Target, a MoaD/ThiS family protein from Thermoplasmata: MITVKFYGKLRQLLGSEIKIEEEMKSIEDLLRFLAEKNENIKKLKEHLIFSINQKQASLHDEIKDGDEVSVFLPPTGG
Starting binder, a 70-residue minibinder: MSRQQQIEEMLDEALRIIAEIARGRASRRTVRRRARLVRRVMRWPSRREMREIREMLQIIARLLGQYLSQ

Predicted starting complex, target first:
Amino acid sequence: MITVKFYGKLRQLLGSEIKIEEEMKSIEDLLRFLAEKNENIKKLKEHLIFSINQKQASLHDEIKDGDEVSVFLPPTGG
Amino acid sequence: MSRQQQIEEMLDEALRIIAEIARGRASRRTVRRRARLVRRVMRWPSRREMREIREMLQIIARLLGQYLSQ
Repeated sequence: MITVKFYGKLRQLLGSEIKIEEEMKSIEDLLRFLAEKNENIKKLKEHLIFSINQKQASLHDEIKDGDEVSVFLPPTGG
Repeated sequence: MSRQQQIEEMLDEALRIIAEIARGRASRRTVRRRARLVRRVMRWPSRREMREIREMLQIIARLLGQYLSQ
């Protein structure tokens, strides 16, 4: 089971956190799972920032049981 | 502009810089400058309704610090 926390405007789309019991091997797998649940994620996926246990992560980074993943959406302007 | 608005704008810019790090386009000077600002803001008193912002500040500060330590 992993915990996924959302920050900023993502909370309005996905809530503050979810717990996932399904097998997630990588950030890429997590992103696919989220995109199936919320179509807006497909539009945002290239802009999302991820961390695993407060370390910056990329799409290919592994997720382990018990990990905490944080998801951020940086602004487009500004 | 309120203090909360100032913090939110600072966080938005810090997130943009973190995205540039992921793309290999960040400069160490820019990252260092933003990291100092984030750490200064983390010292401000906070209210319970600002807990989400404080959590973001902690994570952002760590990500910026990890880049600078390399």

Proteins of this family are small, ubiquitin-like sulfur carriers. The site on the target combined a greasy strand surface (Tyr7, Ile49, Phe72), a proline-rich loop (Leu73, Pro74, Pro75), a polar loop (Gln54, Lys55, Gln56) and one positive charge, Arg11, on a helix. The binder met it with two helices. From helix 1, Leu15 and Ile18 covered the greasy patch, while Asp12 and Arg16 lay against the target's Pro75. From helix 3, Glu52 paired with Arg11, Glu55, Met56 and Ile59 lined Tyr7, and Arg62, Leu63 and Gln66 held the polar loop. Helix 2 made no contact.

Every binding label below comes from a computer prediction of the interface, and the structures are models too; nothing was measured. Each step started from the running best, which at first was the starting binder.

Step 1 was L63S, on helix 3. Looking at L63S, the predicted binding verdict was strongly unfavorable, and the running best stayed as it was. Leu63 had rested against the target's Lys55 and Gln56. The model did not place the serine variant with confidence, so its new contacts cannot be read. The likely reason is size and polarity: serine is too small and polar to replace leucine's greasy cover.

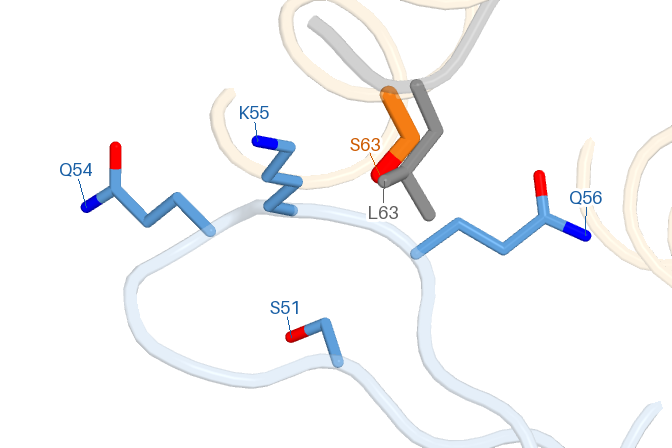
L63S in close-up, with the old side chain gray, the new one orange and the target's Ser51, Gln54, Lys55 and Gln56 blue. Throughout, dashed lines are the polar contacts of just the one model drawn; the text follows the consensus of the predictions, so the two can differ.

Step 2 was E52Q/E55N, also on helix 3. The E52Q/E55N variant probably bound much less strongly, and it was not carried forward. Glu52 had formed a salt bridge with the target's Arg11 and a hydrogen bond to the backbone of Gly8, and Glu55 had sat against Tyr7. No trustworthy pose came back for the variant. Both replacements removed a negative charge near Arg11, which may explain the drop, though the two were not separated.

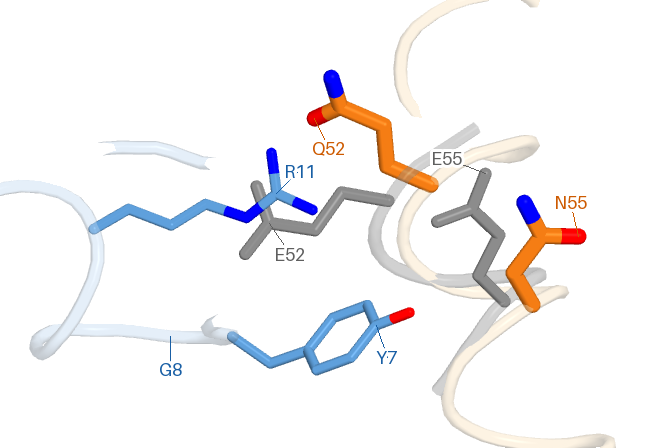
E52Q and E55N laid onto the earlier design's pose, near the target's Tyr7, Gly8 and Arg11.

Step 3 was L15V/A22G, on helix 1. Note: L15V/A22G was expected to weaken the complex with the target, and the running best was kept. Leu15 had covered the target's Ile49, Phe72 and Pro74, while Ala22 only grazed Gln56. The variant's pose was too uncertain to read. Both new side chains were smaller, so lost greasy contact is a plausible cause, most of all at position 15.

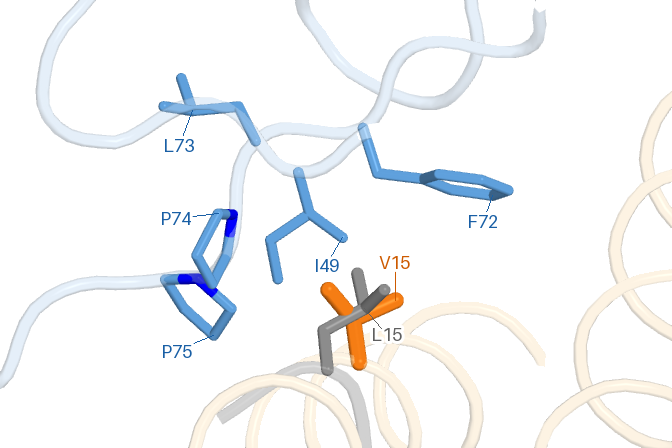
L15V in close-up, with the target's Ile49, Phe72, Leu73, Pro74 and Pro75.

Step 4 was L11T/L15E, on helix 1. Looking at L11T/L15E, the predicted binding verdict was favorable, and this variant became the running best. Leu11 had made no steady contact, and Thr11 just brushed the target's Gly8. Leu15 gave up Ile49, Phe72 and Pro74, and Glu15 instead made a hydrogen bond to the backbone of Leu73. Nearby, the binder's Ile18 moved from Ile49 to Phe72, Ala19 reached Pro74 and Ala22 reached Ile49. These neighbors may have made up for the lost leucine, but the two replacements cannot be credited separately.

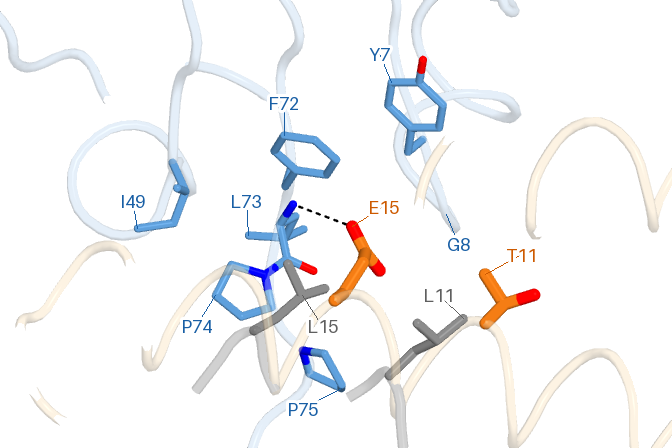
L11T and L15E in close-up, with the target's Tyr7, Gly8, Ile49, Phe72, Leu73, Pro74 and Pro75.

Step 5 was L68F, near the end of helix 3. The L68F variant probably bound much more strongly, and it became the running best. Neither Leu68 nor Phe68 made a steady contact with the target, so the contacts do not explain the gain. Any benefit would have to be indirect. Since this was a single replacement, the predicted gain does belong to it.

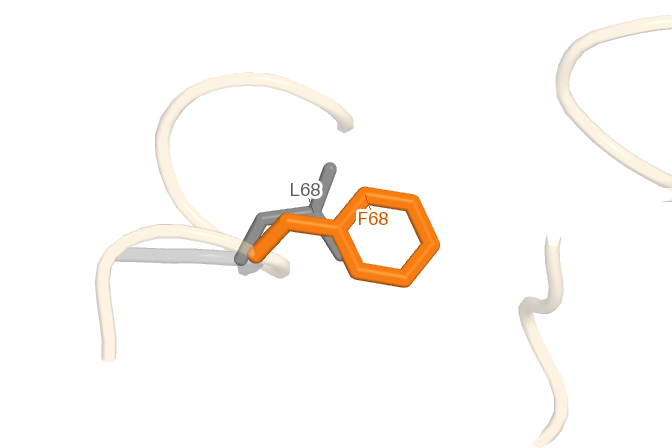
L68F in close-up, where no target residue lies close enough to be drawn.

Step 6 was E52V/Q66D, on helix 3. Note: E52V/Q66D was expected to leave the complex with the target about unchanged, and the running best stayed in place. Val52 still touched the target's Tyr7 and Arg11, but lost Glu52's salt bridge to Arg11 and its hydrogen bond to the Gly8 backbone. Asp66 had only a faint contact with Lys55, where Gln66 had rested firmly. The binder's Glu55 also lost Tyr7 and its own salt bridge with Arg11. The contacts do not show why so much loss cost so little.

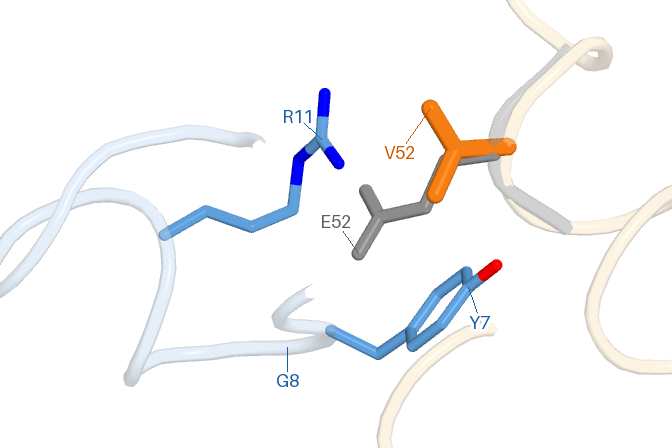
E52V in close-up, with the target's Tyr7, Gly8 and Arg11.

Step 7 was I21L/L63Y, one replacement on each contacting helix. Looking at I21L/L63Y, the predicted binding verdict was strongly unfavorable, and it was dropped. Position 21 grazed the target's Gln56 before and after. Tyr63 kept Lys55 and Gln56, and added Ser51 and a hydrogen bond to the backbone of Phe50. Meanwhile the binder's Ile59 lost Tyr7. The larger aromatic ring may have disturbed the surrounding fit, so that extra contacts at one position did not pay off overall.

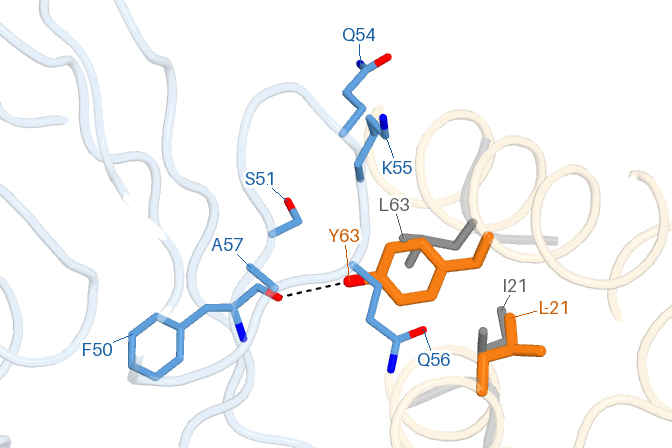
I21L and L63Y in close-up, with the target's Phe50, Ser51, Gln54, Lys55, Gln56 and Ala57.

Step 8 was D12M/I18W/M56V. The D12M/I18W/M56V variant probably bound much less strongly, and the running best was unchanged. Asp12 had lain against the target's Pro75, Ile18 against Phe72, and Met56 against Tyr7 and Phe72. The variant had no reliable pose. Tryptophan is much bulkier than isoleucine and valine is smaller than methionine, so a poorer fit around Phe72 is possible, but the three replacements were not tested apart.

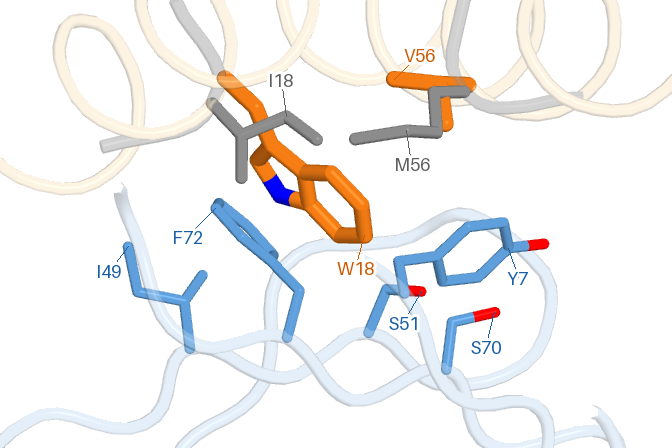
I18W and M56V in close-up, with the target's Tyr7, Ile49, Ser51, Ser70 and Phe72.

Step 9 was E15L/M42A/R48E. Note: E15L/M42A/R48E was expected to strengthen the complex with the target, and it became the running best. This put leucine back at position 15, now with Thr11 and Phe68 in place. Leu15 traded Glu15's hydrogen bond to the Leu73 backbone for contact with the target's Phe72, Leu73 and Pro75. Positions 42 and 48 touched nothing on the target before or after. A greasy side chain suits that patch, which may account for some of the gain, but the other two replacements could have contributed indirectly.

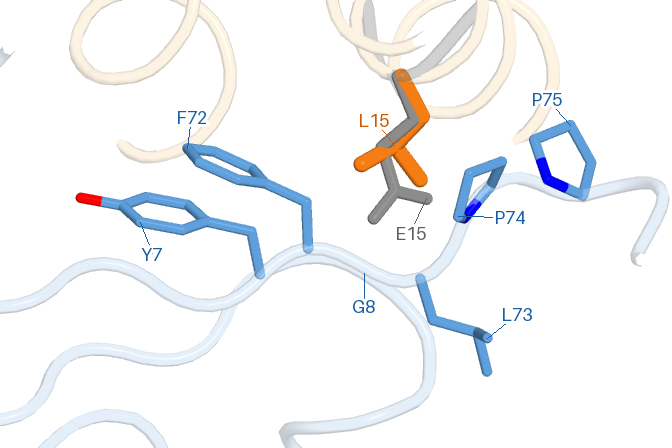
E15L in close-up, with the target's Tyr7, Gly8, Phe72, Leu73, Pro74 and Pro75.

Step 10 was R16W/E55F/Q66L. Looking at R16W/E55F/Q66L, the predicted binding verdict was strongly unfavorable, so it was not kept. In the running best, Arg16 rested on the target's Pro75, Glu55 had a hydrogen bond to Tyr7 and a salt bridge with Arg11, and Gln66 had a hydrogen bond to the backbone of Gln54. The variant could not be posed with confidence. Phenylalanine cannot form a salt bridge and leucine's side chain cannot hydrogen bond, so lost polar contacts are a likely part of the cause.

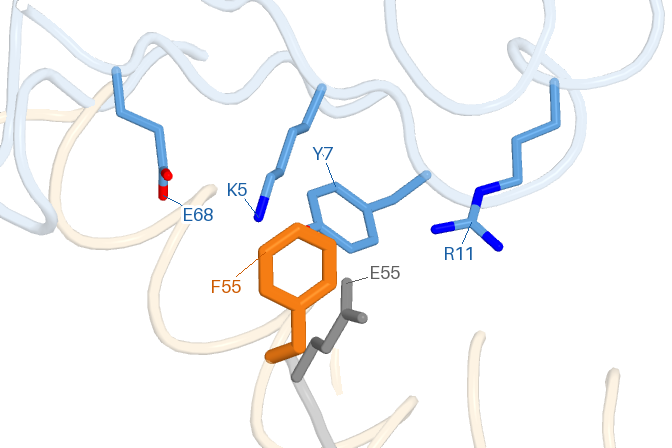
E55F laid onto the earlier design's pose, near the target's Lys5, Tyr7, Arg11 and Glu68.

Step 11 was E55W/Q66W, on helix 3. The E55W/Q66W variant probably bound much less strongly, and the running best stood. The same two polar side chains were replaced: Glu55, facing the target's Tyr7 and Arg11, and Gln66, facing Gln54 and Lys55. Again the model gave no dependable pose. Tryptophan carries no negative charge to pair with Arg11, which may have mattered, although either replacement could be to blame.

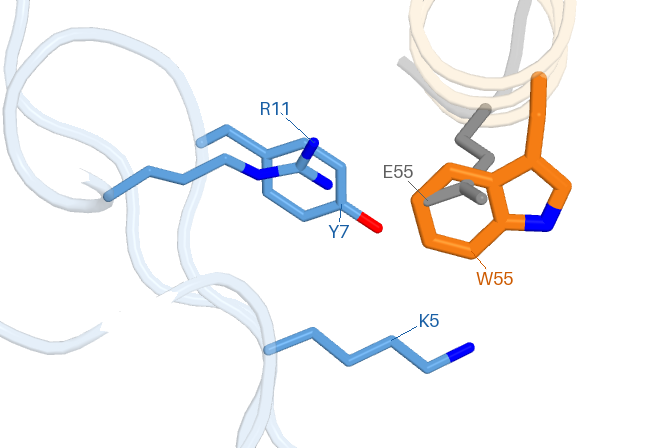
E55W laid onto the earlier design's pose, near the target's Lys5, Tyr7 and Arg11.

Step 12 was A19L/Q58M. Note: A19L/Q58M was expected to weaken the complex with the target considerably, and it was set aside. Ala19 had sat against the target's Pro74, while Gln58 had no steady contact. The variant's pose was not reliable. Leucine is much larger than alanine, so crowding against Pro74 is one possible reason, but Q58M was not ruled out.

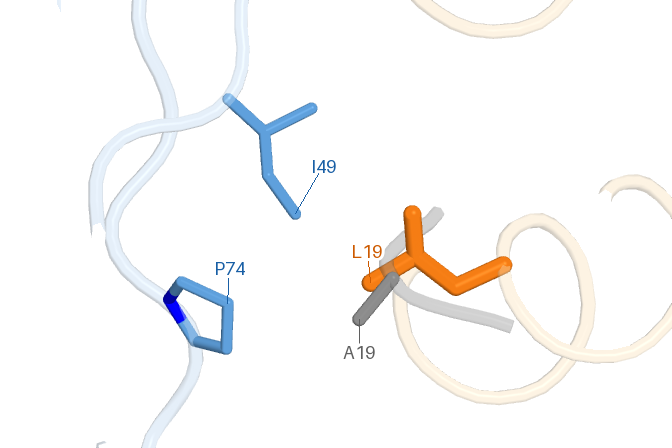
A19L laid onto the earlier design's pose, near the target's Ile49 and Pro74.

Step 13 was R23K/E52H. Looking at R23K/E52H, the predicted binding verdict was strongly unfavorable, and the running best did not change. Lys23 lost a faint touch on the target's Pro74. His52 still met Arg11, but without the salt bridge, the Gly8 hydrogen bond or the contact with Tyr7. The binder's Glu55 also lost its salt bridge with Arg11, and Ala22 its backbone hydrogen bond to Gln56. Losing negative charge opposite Arg11 probably hurt.

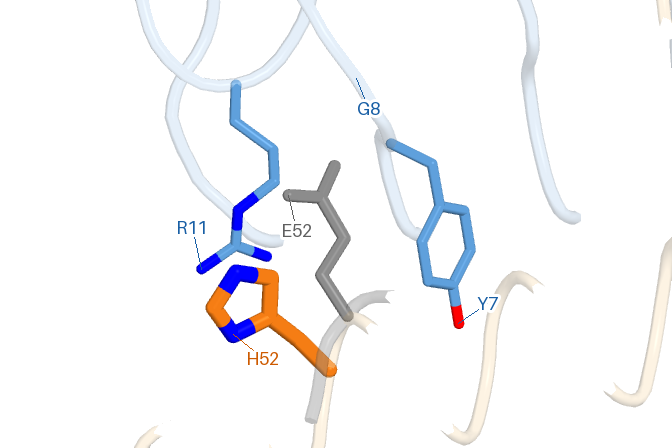
E52H in close-up, with the target's Tyr7, Gly8 and Arg11.

Step 14 was E52Q/L63D, on helix 3. The E52Q/L63D variant probably bound much less strongly, and it was not carried forward. Glu52 had held the target's Arg11 and Gly8, and Leu63 had covered Lys55 and Gln56. No firm pose was available. Asp63 offered a charge opposite to that of Lys55, but evidently not enough to offset the other changes. Losing leucine's greasy surface is a likely contributor.

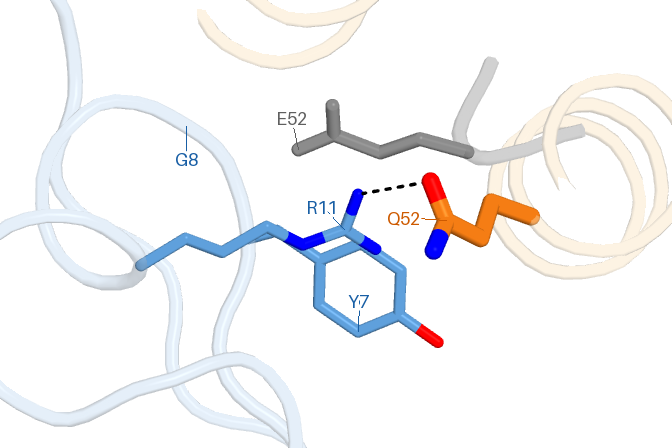
E52Q in close-up, with the target's Tyr7, Gly8 and Arg11.

Step 15 was I18Q/A19S/R62Y. Note: I18Q/A19S/R62Y was expected to weaken the complex with the target considerably, and the running best remained. Most contacts survived: Gln18 met the target's Ile49 as well as Phe72, Ser19 stayed on Pro74, and Tyr62 stayed on Gln54. Only the backbone hydrogen bond from the binder's Ala22 to Gln56 was lost. A polar glutamine against greasy Ile49 and Phe72 may be part of the reason, but the contacts alone do not account for so large a drop.

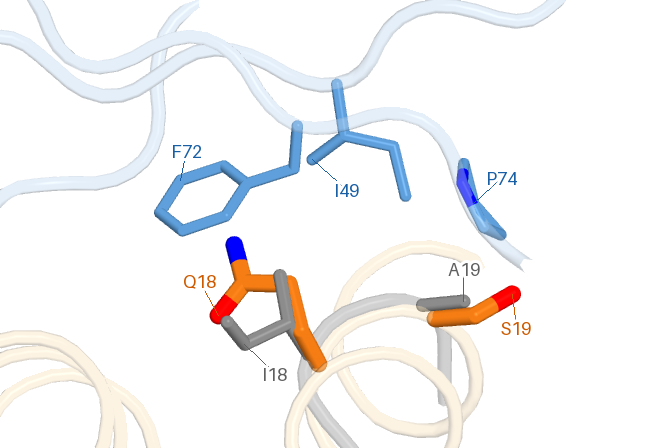
I18Q and A19S in close-up, with the target's Ile49, Phe72 and Pro74.

Step 16 was I21Y/E52L/L63T. Looking at I21Y/E52L/L63T, the predicted binding verdict was strongly unfavorable, and it was discarded. Ile21 had only skimmed the target's Gln56, whereas Glu52 and Leu63 were firm contacts on Arg11 and on Lys55 and Gln56. The variant's pose was unclear. Leu52 could not keep the salt bridge, and Thr63 offered less greasy surface; either may have contributed.

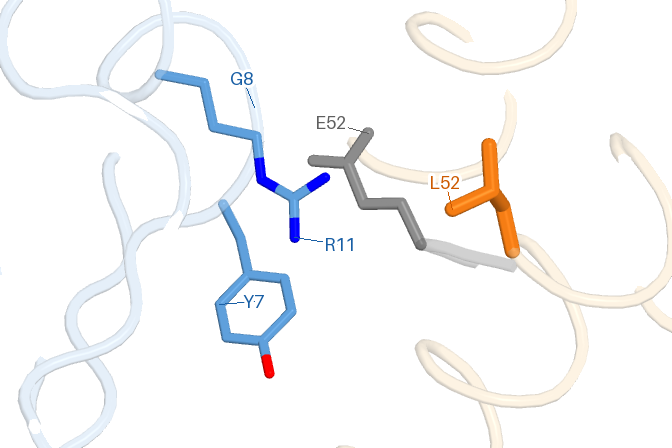
E52L laid onto the earlier design's pose, near the target's Tyr7, Gly8 and Arg11.

Step 17 was A22I, on helix 1. The A22I variant probably bound much less strongly, and the running best was retained. Ile22 still touched the target's Ile49, but the backbone hydrogen bond to Gln56 was gone. The bulkier side chain probably did not fit as closely as alanine. With no other replacement involved, the predicted loss belongs to this one.

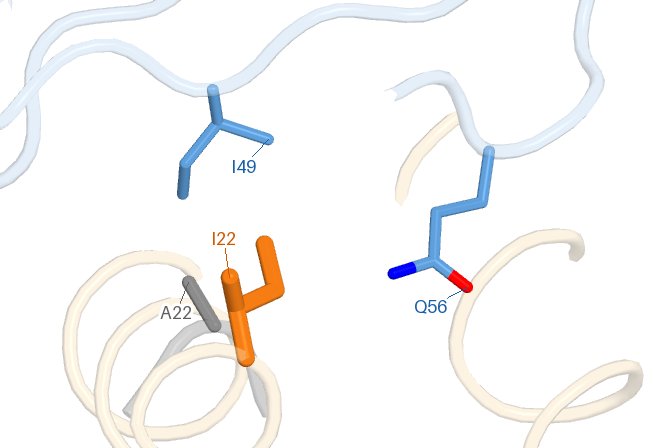
A22I with the old binder laid onto the new pose, near the target's Ile49 and Gln56.

Step 18 was L15M/I21L, on helix 1. Note: L15M/I21L was expected to weaken the complex with the target, and the running best was left as it was. Met15 kept the target's Phe72, Leu73 and Pro75 and added Tyr7 and Pro74, while position 21 still only grazed Gln56. More contacts did not bring a better prediction, and the contacts do not say why.

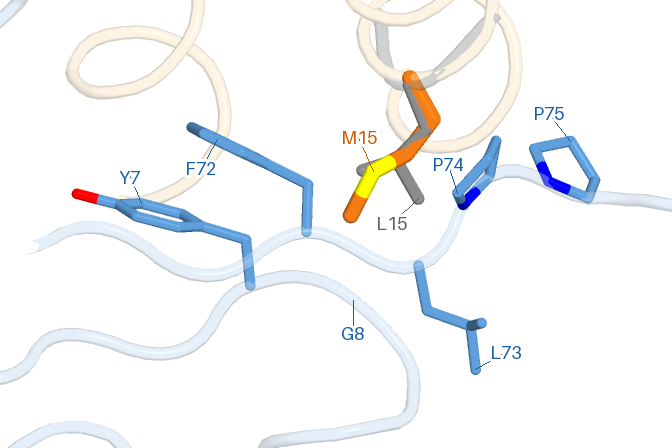
L15M in close-up, with the target's Tyr7, Gly8, Phe72, Leu73, Pro74 and Pro75.

The overall best was therefore the variant from step 9. It differed from the starting binder by L11T, M42A, R48E and L68F, with Leu15 restored, and was predicted to bind far more strongly than the start, with a confidently modeled interface.
Final binder: MSRQQQIEEMTDEALRIIAEIARGRASRRTVRRRARLVRRVARWPSREEMREIREMLQIIARLLGQYFSQ

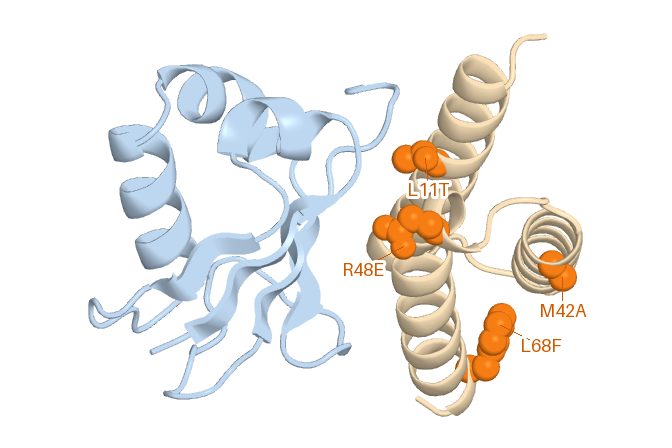
The whole final complex, with the target pale blue, the binder pale orange and the side chains that differ from the start shown as orange spheres.

For this target, the predictions favor a binder with a greasy stripe, small side chains beside it and negative charge near Arg11. On helix 1, leucine at position 15 suited Phe72 and the proline-rich loop better than valine or methionine did, though each of those was tested alongside another replacement. Glutamate there was workable in one background. Isoleucine at 18 is the safer choice, since tryptophan and glutamine both appeared in much weaker combinations. Position 22 should stay small: isoleucine alone was predicted to be costly, and glycine appeared in a weaker pair. Alanine at 19 looks sensible for the same reason, with less certainty.

On helix 3, leucine at 63 is the clearest requirement. Serine alone was predicted to be much worse, and tyrosine, aspartate and threonine all appeared in failing combinations. Glutamate at 55 is favored to face Tyr7 and Arg11, as asparagine, phenylalanine and tryptophan all came with large predicted losses. Glutamate at 52 is also a good default, but not a proven necessity, because valine was tolerated together with Q66D. Gln66 is best kept polar: leucine and tryptophan appeared only in much weaker variants, while aspartate was tolerated. Met56 and Ile59 cover Tyr7 and Phe72, but the first was tested only within a triple replacement and the second not at all.

Things to avoid are bulk against Ile49 and Pro74, loss of the leucine over Lys55 and Gln56, and removal of the acids around Arg11. Extra contacts are no guarantee, as L63Y and L15M showed. Positions away from the interface deserve attention too, since L68F alone brought a large predicted gain without touching the target.